The target is a ribosomal protein S18 acetylase RimI-like enzyme from Gammaproteobacteria.

Target sequence: MTFSYRRLKSDDALSYRHIRLESLKLYPEYYGSNYDDELNQPELFFESQIKSASPENIMIGAYRDNILIGLCGLITTEGNQFLIVQMYVRAEFQGNGVGQGLLSEAKSQLIQHKRSSLVLTVYEENKSALDAYSRAGFTAISRDGKEITMSYQP

Starting minibinder sequence: MRRATEEDRKEVLEELEELDKLADKVEDEKKKKFYKRKIKRFKKILRENDRILVEKVISDGKWYYNFRPIGGGKPIRIVGVSDNNEILLYEI

Predicted structure:
């Protein structure tokens, strides 16, 4: 019934790889990376960062009954910011507030790692994502073509 | 990330050339072929897109490049070398 959210630890690297490849297979138009290429990648970027317990690049997972069902990656960028990448919620769990839960955990990680802000890019036509990030306290800070950059500052 | 200048593009292309030399030394032929193909594709992206975002990231005293074309939903690409001379060649 309930969902939990936490940073992935070293033992979670393979489950991350599995759900990440799933997202690429099911939604190639959303993520842009090629499923076959990533399947052949010996170790995915976040696989390595999770295994090494990186202080700079963090993967957050959403869990139901100890099963990984959603992702929110945080990478350190210039300006002491966390850039959100690889947001994903398995289809059967969408519409249950899991995305908001992942974002809430991202805010907690922002504080824990003393970063200045969370940033992300959203395609302007993706109204539902824009609304969701706005409700989570993100504001638009710039636009380049069809891409909108949004920021959350604590 | 910021809009790449001509100098930024040159720097990333030069890094990809260094990775190509490192890939020549990979003993596993399947892995070597994978790296060579990805390097070629990343060079093509840099050459064929007018608008590229780029960032140089410093981690543990080492640095690498993040880049992607502007145009929604495109993955960030990572190009660099680790402290152990491992090829850093990813899409995220």

All structures and binding effects described here come from computation, not measurement.

With the starting design as the reference, valine in place of the binder's Ile70 and glutamine in place of its Glu91 sharply lower predicted affinity. Gln91 removes a charge near the target's Asp37 and Glu38 and hydrogen-bonds to its Gly32 and Ser33. The shorter Val70, however, no longer reaches the target's Glu147, which also loses its hydrogen bond to the binder's Gly71. Weaker contact along this loop may outweigh the relief of repulsion.

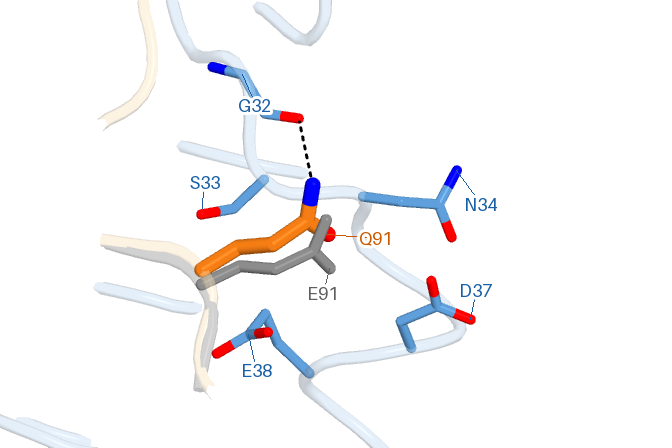
Glutamine in place of Glu91 near the target's Gly32, Ser33, Asp37 and Glu38, with the old side chain gray, the new one orange and target residues blue. Here and below, any dashes link polar atoms that lie close in one sampled model; the description keeps to bonds found in a majority of the models.

The predicted effect of tyrosine in place of Phe34 and valine in place of Tyr90 is strongly negative. In the binder's second helix, Phe34 lies against the target's Asn40, Gln41 and Pro42. Tyr34 keeps Gln41 but turns to Asp37 and hydrogen-bonds to Glu38, while Val90 retains the target's Phe45 and loses Leu44. The binder shifts, and the new polar contact apparently cannot repay the lost packing.

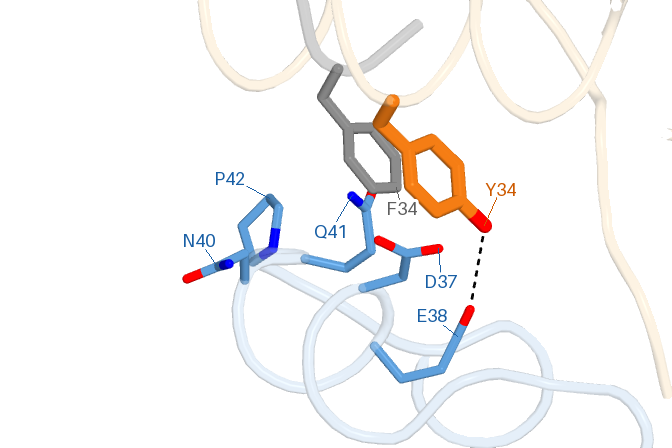
Tyrosine in place of Phe34, with the target's Asp37, Glu38, Asn40, Gln41 and Pro42.

Once valine stands in place of Ile78 and aspartate in place of Glu91, the modelled interaction is about as strong as before. Val78 still touches the target's Phe45, and Asp91 remains near the like charge of its Glu38. Both mutations conserve the local chemistry, and neither is kept.

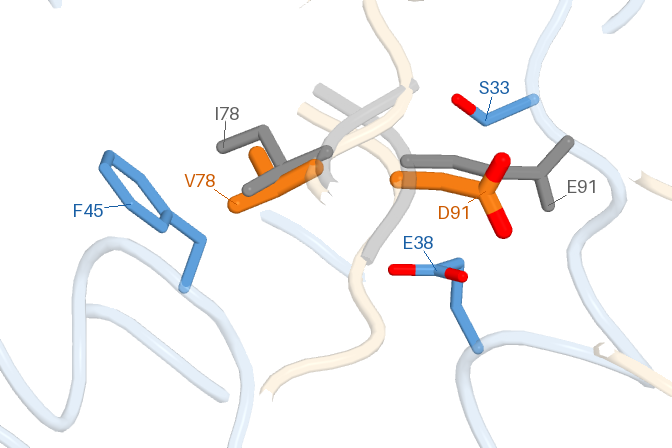
Valine in place of Ile78 and aspartate in place of Glu91, with the target's Ser33, Glu38 and Phe45.

With leucine in place of Lys38 and lysine in place of Arg68, computed affinity falls far below the reference. Lys68 preserves the salt bridge to the target's Glu147. Leu38 can form neither the salt bridge to the target's Glu38 nor the hydrogen bond to its Gln41, and the binder shifts. Losing a cation beside an acidic helix is the likelier cause.

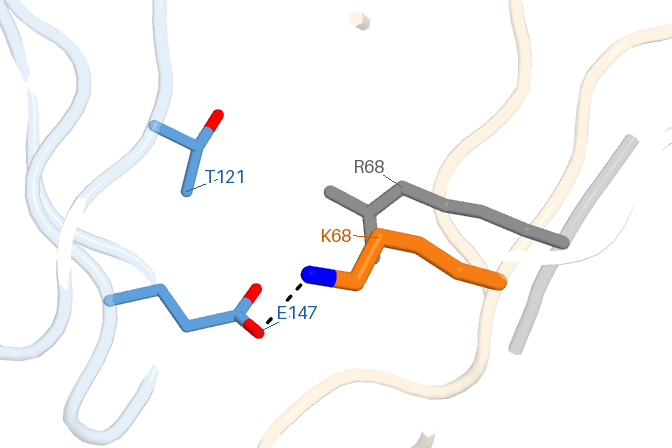
Lysine in place of Arg68, with the target's Thr121 and Glu147.

Tyrosine in place of Arg3, together with leucine in place of Gly72, is predicted to be favorable. Tyr3 trades a salt bridge with the target's Asp144 for a hydrogen bond. Leu72 gives up glycine's backbone bond to the target's Glu147 but lays a nonpolar side chain against its Tyr123. Either change could supply the gain, and this mutant becomes the reference.

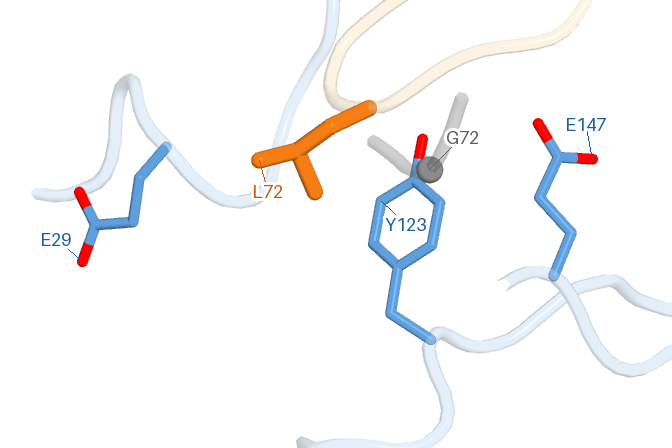
Leucine in place of Gly72, with the target's Glu29, Tyr123 and Glu147.

Against this new baseline, lysine in place of Arg68 and glycine in place of Glu91 greatly reduce predicted affinity. Lys68 again pairs with the target's Glu147, and Gly91 bonds through its backbone to the target's Ser33, but the binder's Gly71 lets go of Glu147. As with glutamine, removing the acid at position 91 brings no net benefit, although it looks misplaced among the target's acids.

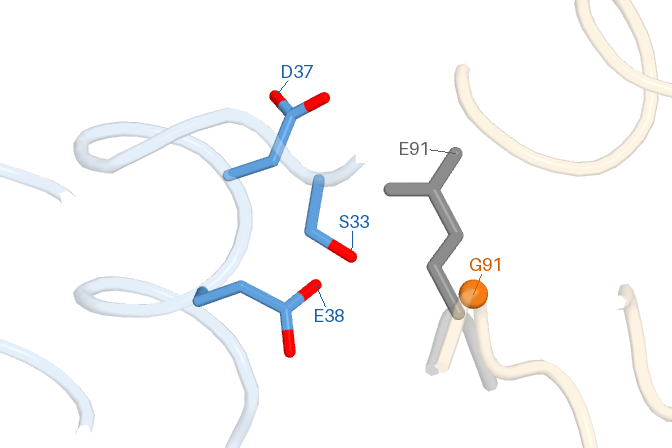
Glycine in place of Glu91, with the target's Ser33, Asp37 and Glu38.

The computed effect of leucine in place of Arg51, arginine in place of Lys56 and threonine in place of Ile70 is severely negative. No reliable binding arrangement emerges, so new contacts cannot be assigned. In the reference, Lys56 only grazes the target's Glu78, whereas Arg51 forms a salt bridge with its Asp144 and Ile70 rests against that same residue. Disturbing both partners of Asp144 may be the trouble.

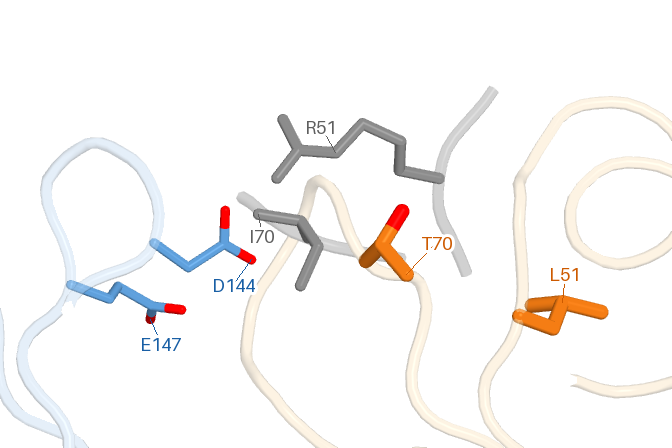
Leucine in place of Arg51 and threonine in place of Ile70, with the target's Asp144 and Glu147.

With lysine in place of Ile70 and leucine in place of Pro75, the modelled interaction is badly undermined. Lys70 keeps contact with the target's Asp144 and even adds a salt bridge to its Glu147. Yet Leu75 abandons proline's seat on the target's Gly32, and the binder's Leu72 leaves Tyr123. The loop's fit may matter more than an extra charge pair.

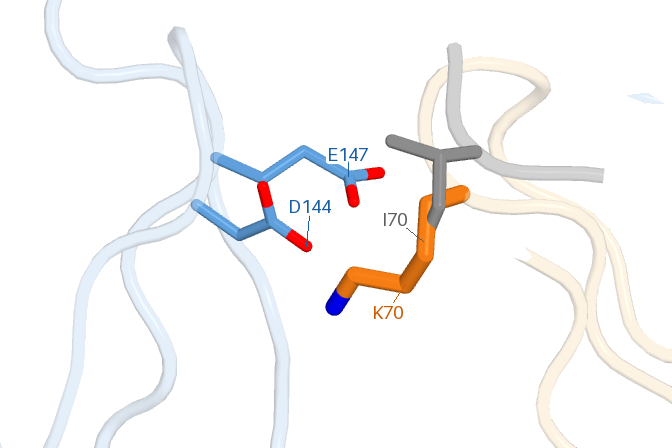
Lysine in place of Ile70, with the target's Asp144 and Glu147.

For the mutant with methionine in place of Arg68 and tyrosine in place of Ile70, computed affinity declines steeply. Its position on the target is too uncertain for contacts to be read. Methionine cannot replace arginine's salt bridge to the target's Glu147, and a bulky ring may fit poorly where isoleucine meets the target's Asp144.

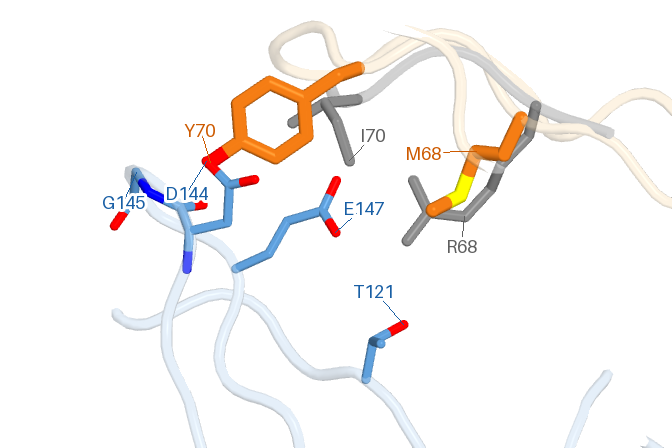
Methionine in place of Arg68 and tyrosine in place of Ile70, overlaid on the reference pose, with the target's Thr121, Asp144, Gly145 and Glu147.

Methionine in place of Phe34 with valine in place of Ile92 is unfavorable in the prediction. Met34 holds the target's Gln41 and Pro42 but loses Asn40. Val92 keeps the target's Phe45 and Ile75, adding Phe46 and backbone hydrogen bonds to Arg20 and Gln86, while the binder's Leu89 loses its bond to Gln41. These mixed changes do not clearly explain the decline.

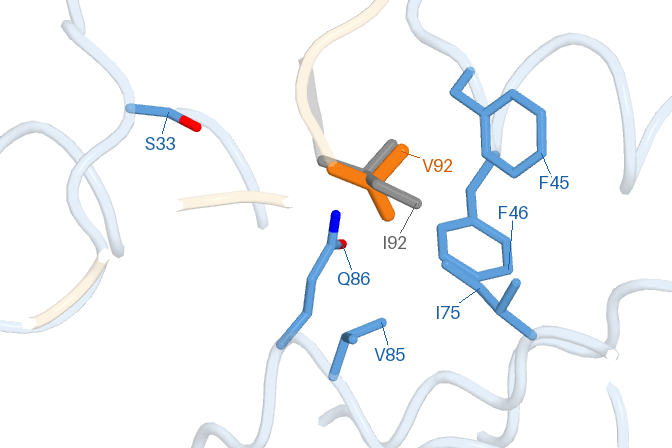
Valine in place of Ile92, with the target's Ser33, Phe45, Phe46, Ile75, Val85 and Gln86.

Relative to the reference, arginine in place of Lys31, arginine in place of Lys74 and aspartate in place of Glu91 lower predicted affinity. Position 74 has no stable target contact with either residue, and Asp91 stays near the target's Glu38. Arg31 only brushes the target's Pro42, on which lysine rested, and the binder's Phe34 loses Pro42 too. Every charge is conserved, so looser packing is a plausible cause.

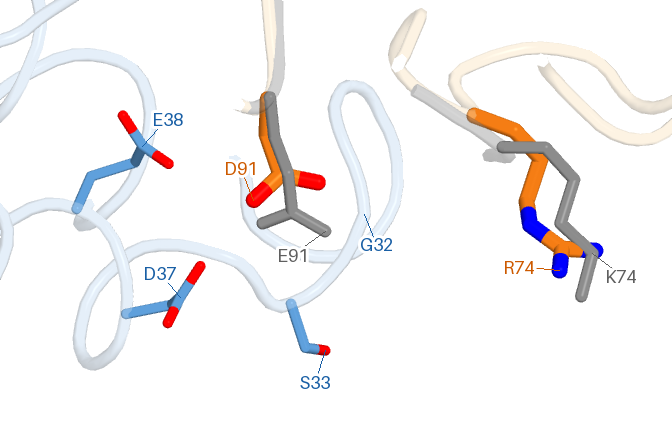
Arginine in place of Lys74 and aspartate in place of Glu91, with the target's Gly32, Ser33, Asp37 and Glu38.

The predicted effect of alanine in place of Pro75 and aspartate in place of Glu91 is neutral. Unlike proline, alanine has a backbone NH, and the binder's Ala75 and Lys74 now form backbone hydrogen bonds along the target's Tyr30 and Tyr31. Leu72 leaves the target's Tyr123, perhaps cancelling that gain, and Asp91 still faces its Glu38. The reference is unchanged.

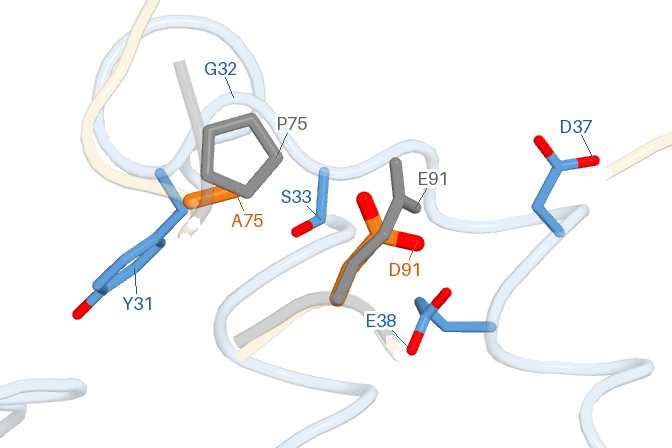
Alanine in place of Pro75 and aspartate in place of Glu91, with the target's Tyr31, Gly32, Ser33, Asp37 and Glu38.

Once proline is put in place of Ser59 and alanine in place of Leu89, the modelled interaction is greatly weakened. Ser59's hydrogen bond to the target's Glu56 disappears, as do the bonds from the binder's Leu89 and Lys38 to the target's Gln41. Neither new residue makes a lasting contact, and proline may also distort the binder's first strand.

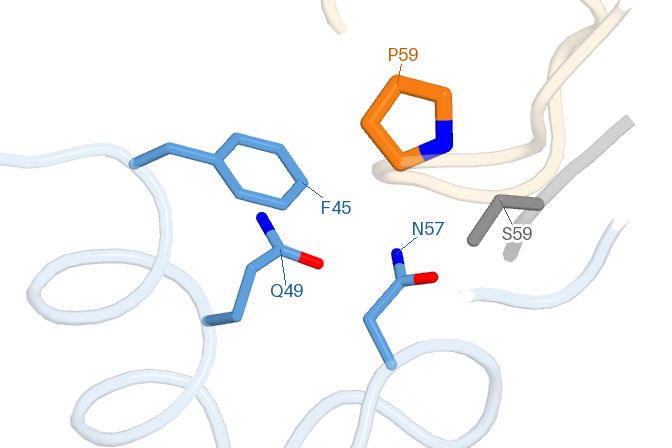
Proline in place of Ser59, with the old binder overlaid on the new pose and the target's Phe45, Gln49 and Asn57.

With leucine in place of Phe34 and threonine in place of Pro75, computed affinity improves over the reference. Leu34 settles against the target's Asp37 and Gln41, and Thr75 hydrogen-bonds to the backbone of its Tyr31. The binder's Arg68 and Lys74 both gain hydrogen bonds to the target's Thr121. This polar network may outweigh the loss of Leu72's contact with Tyr123 and Leu89's bond to Gln41. Both mutations pass into the new reference.

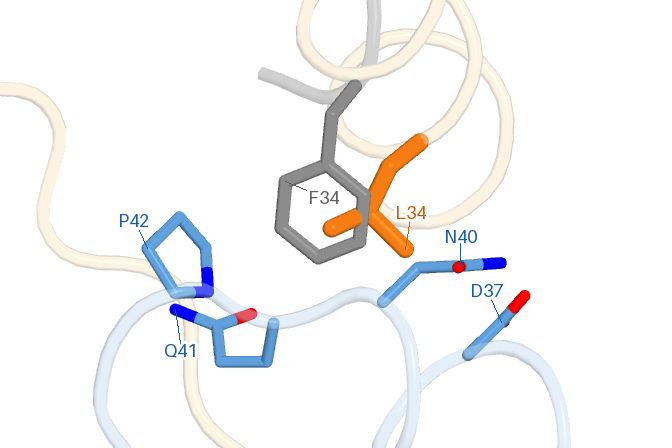
Leucine in place of Phe34, with the target's Asp37, Asn40, Gln41 and Pro42.

Leucine in place of Tyr3, paired with glutamate in place of Arg37, is predicted to be unfavorable. Leu3 cannot keep tyrosine's hydrogen bond to the target's Asp144. The charge reversal at binder position 37 breaks a salt bridge to the target's Asp37, and the neighboring Lys38 loses its own to Glu38. Both sites appear to need side chains that complement a carboxylate.

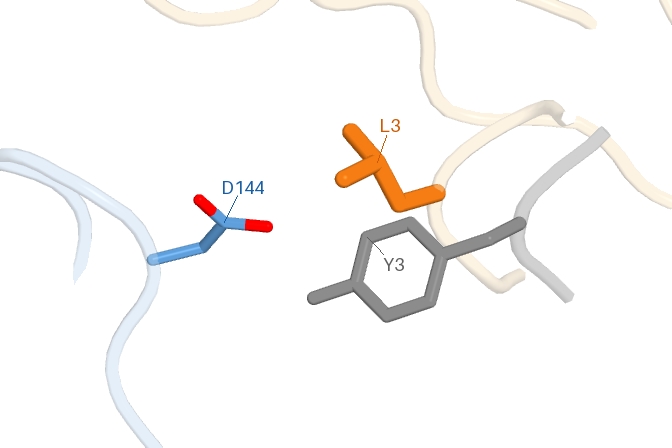
Leucine in place of Tyr3, with the target's Asp144.

Compared with the reference, methionine in place of Asn66, threonine in place of Ser82 and isoleucine in place of Leu89 raise predicted affinity. Asn66 has no consistent partner, but Met66 reaches the target's Ile75 and Thr77, and the binder's Val57 joins it on Ile75. Thr82 stays clear of the target, and Ile89, like leucine, only skims its Gln41. Added nonpolar packing probably explains the gain, despite the loss of Arg51's salt bridge to the target's Asp144. All three mutations are carried forward.

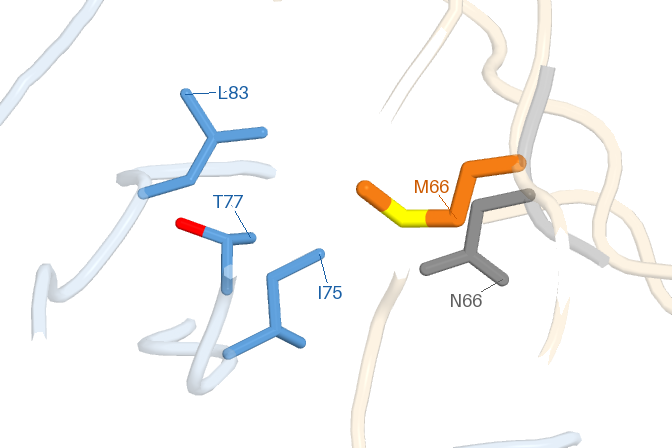
Methionine in place of Asn66, with the target's Ile75, Thr77 and Leu83.

The computed effect of lysine in place of Ile58 and lysine in place of Arg68 is neutral, and the reference stands. Lys58 preserves the packing on the target's Glu56 and Thr76 and the backbone bonds to Asn57 and Thr76, which need no particular side chain. Lys68 loses the target's Thr121 but still pairs with its Glu147. Its tolerance here suggests that the earlier losses with Lys68 owe more to the accompanying mutations or to context.

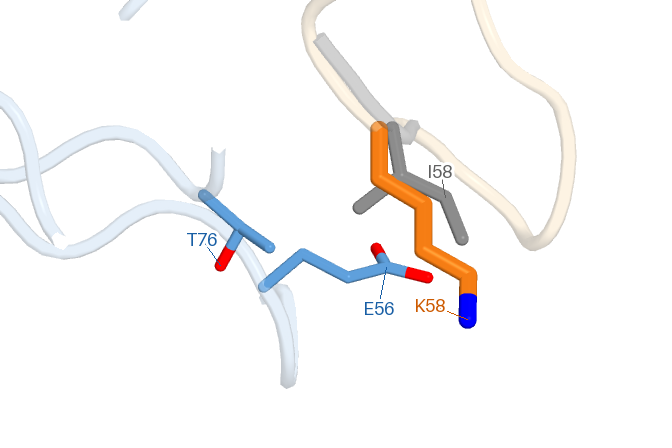
Lysine in place of Ile58, with the target's Glu56 and Thr76.

The best design therefore carries Tyr3, Leu34, Met66, Leu72, Thr75, Thr82 and Ile89. It is predicted to bind far better than the starting design, with a confidently modelled interface.

Final sequence: MRYATEEDRKEVLEELEELDKLADKVEDEKKKKLYKRKIKRFKKILRENDRILVEKVISDGKWYYMFRPIGLGKTIRIVGVTDNNEILIYEI

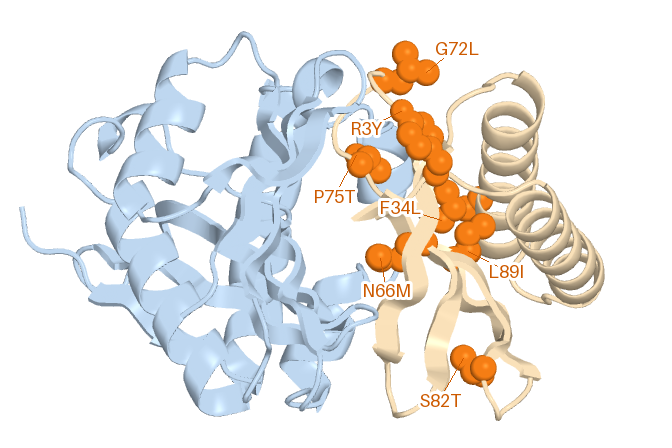
The final complex, with the target pale blue, the binder pale orange and side chains that differ from the start as orange spheres.

The predictions favor a binder that answers this target's acids with cations and hydrogen-bond donors: Arg37 and Arg41 for the target's Asp37, Lys38 for its Glu38, arginine or lysine at position 68 for its Glu147, and Tyr3 for its Asp144. They also favor nonpolar cover, with Val57, Met66 and Ile92 on the target's Ile75, Ile78, Tyr90 and Ile92 on its Phe45, and Leu34 on its Gln41. Backbone pairing helps hold the arrangement, from binder positions 56 and 58 to the target's Glu78 and Thr76, and from positions 74 and 75 to its Tyr30 and Tyr31. A small residue with a free backbone NH, such as threonine, appears to suit position 75.

Since mutations are always combined, the cautions are inferences. The predictions argue against replacing the binder's Ile70, as every such mutant fares far worse, and against removing the positive charges at 37, 38 or 68, placing proline at 59, or shrinking 89 or 90. They also favor keeping an acid at binder position 91, even though it sits beside a like charge.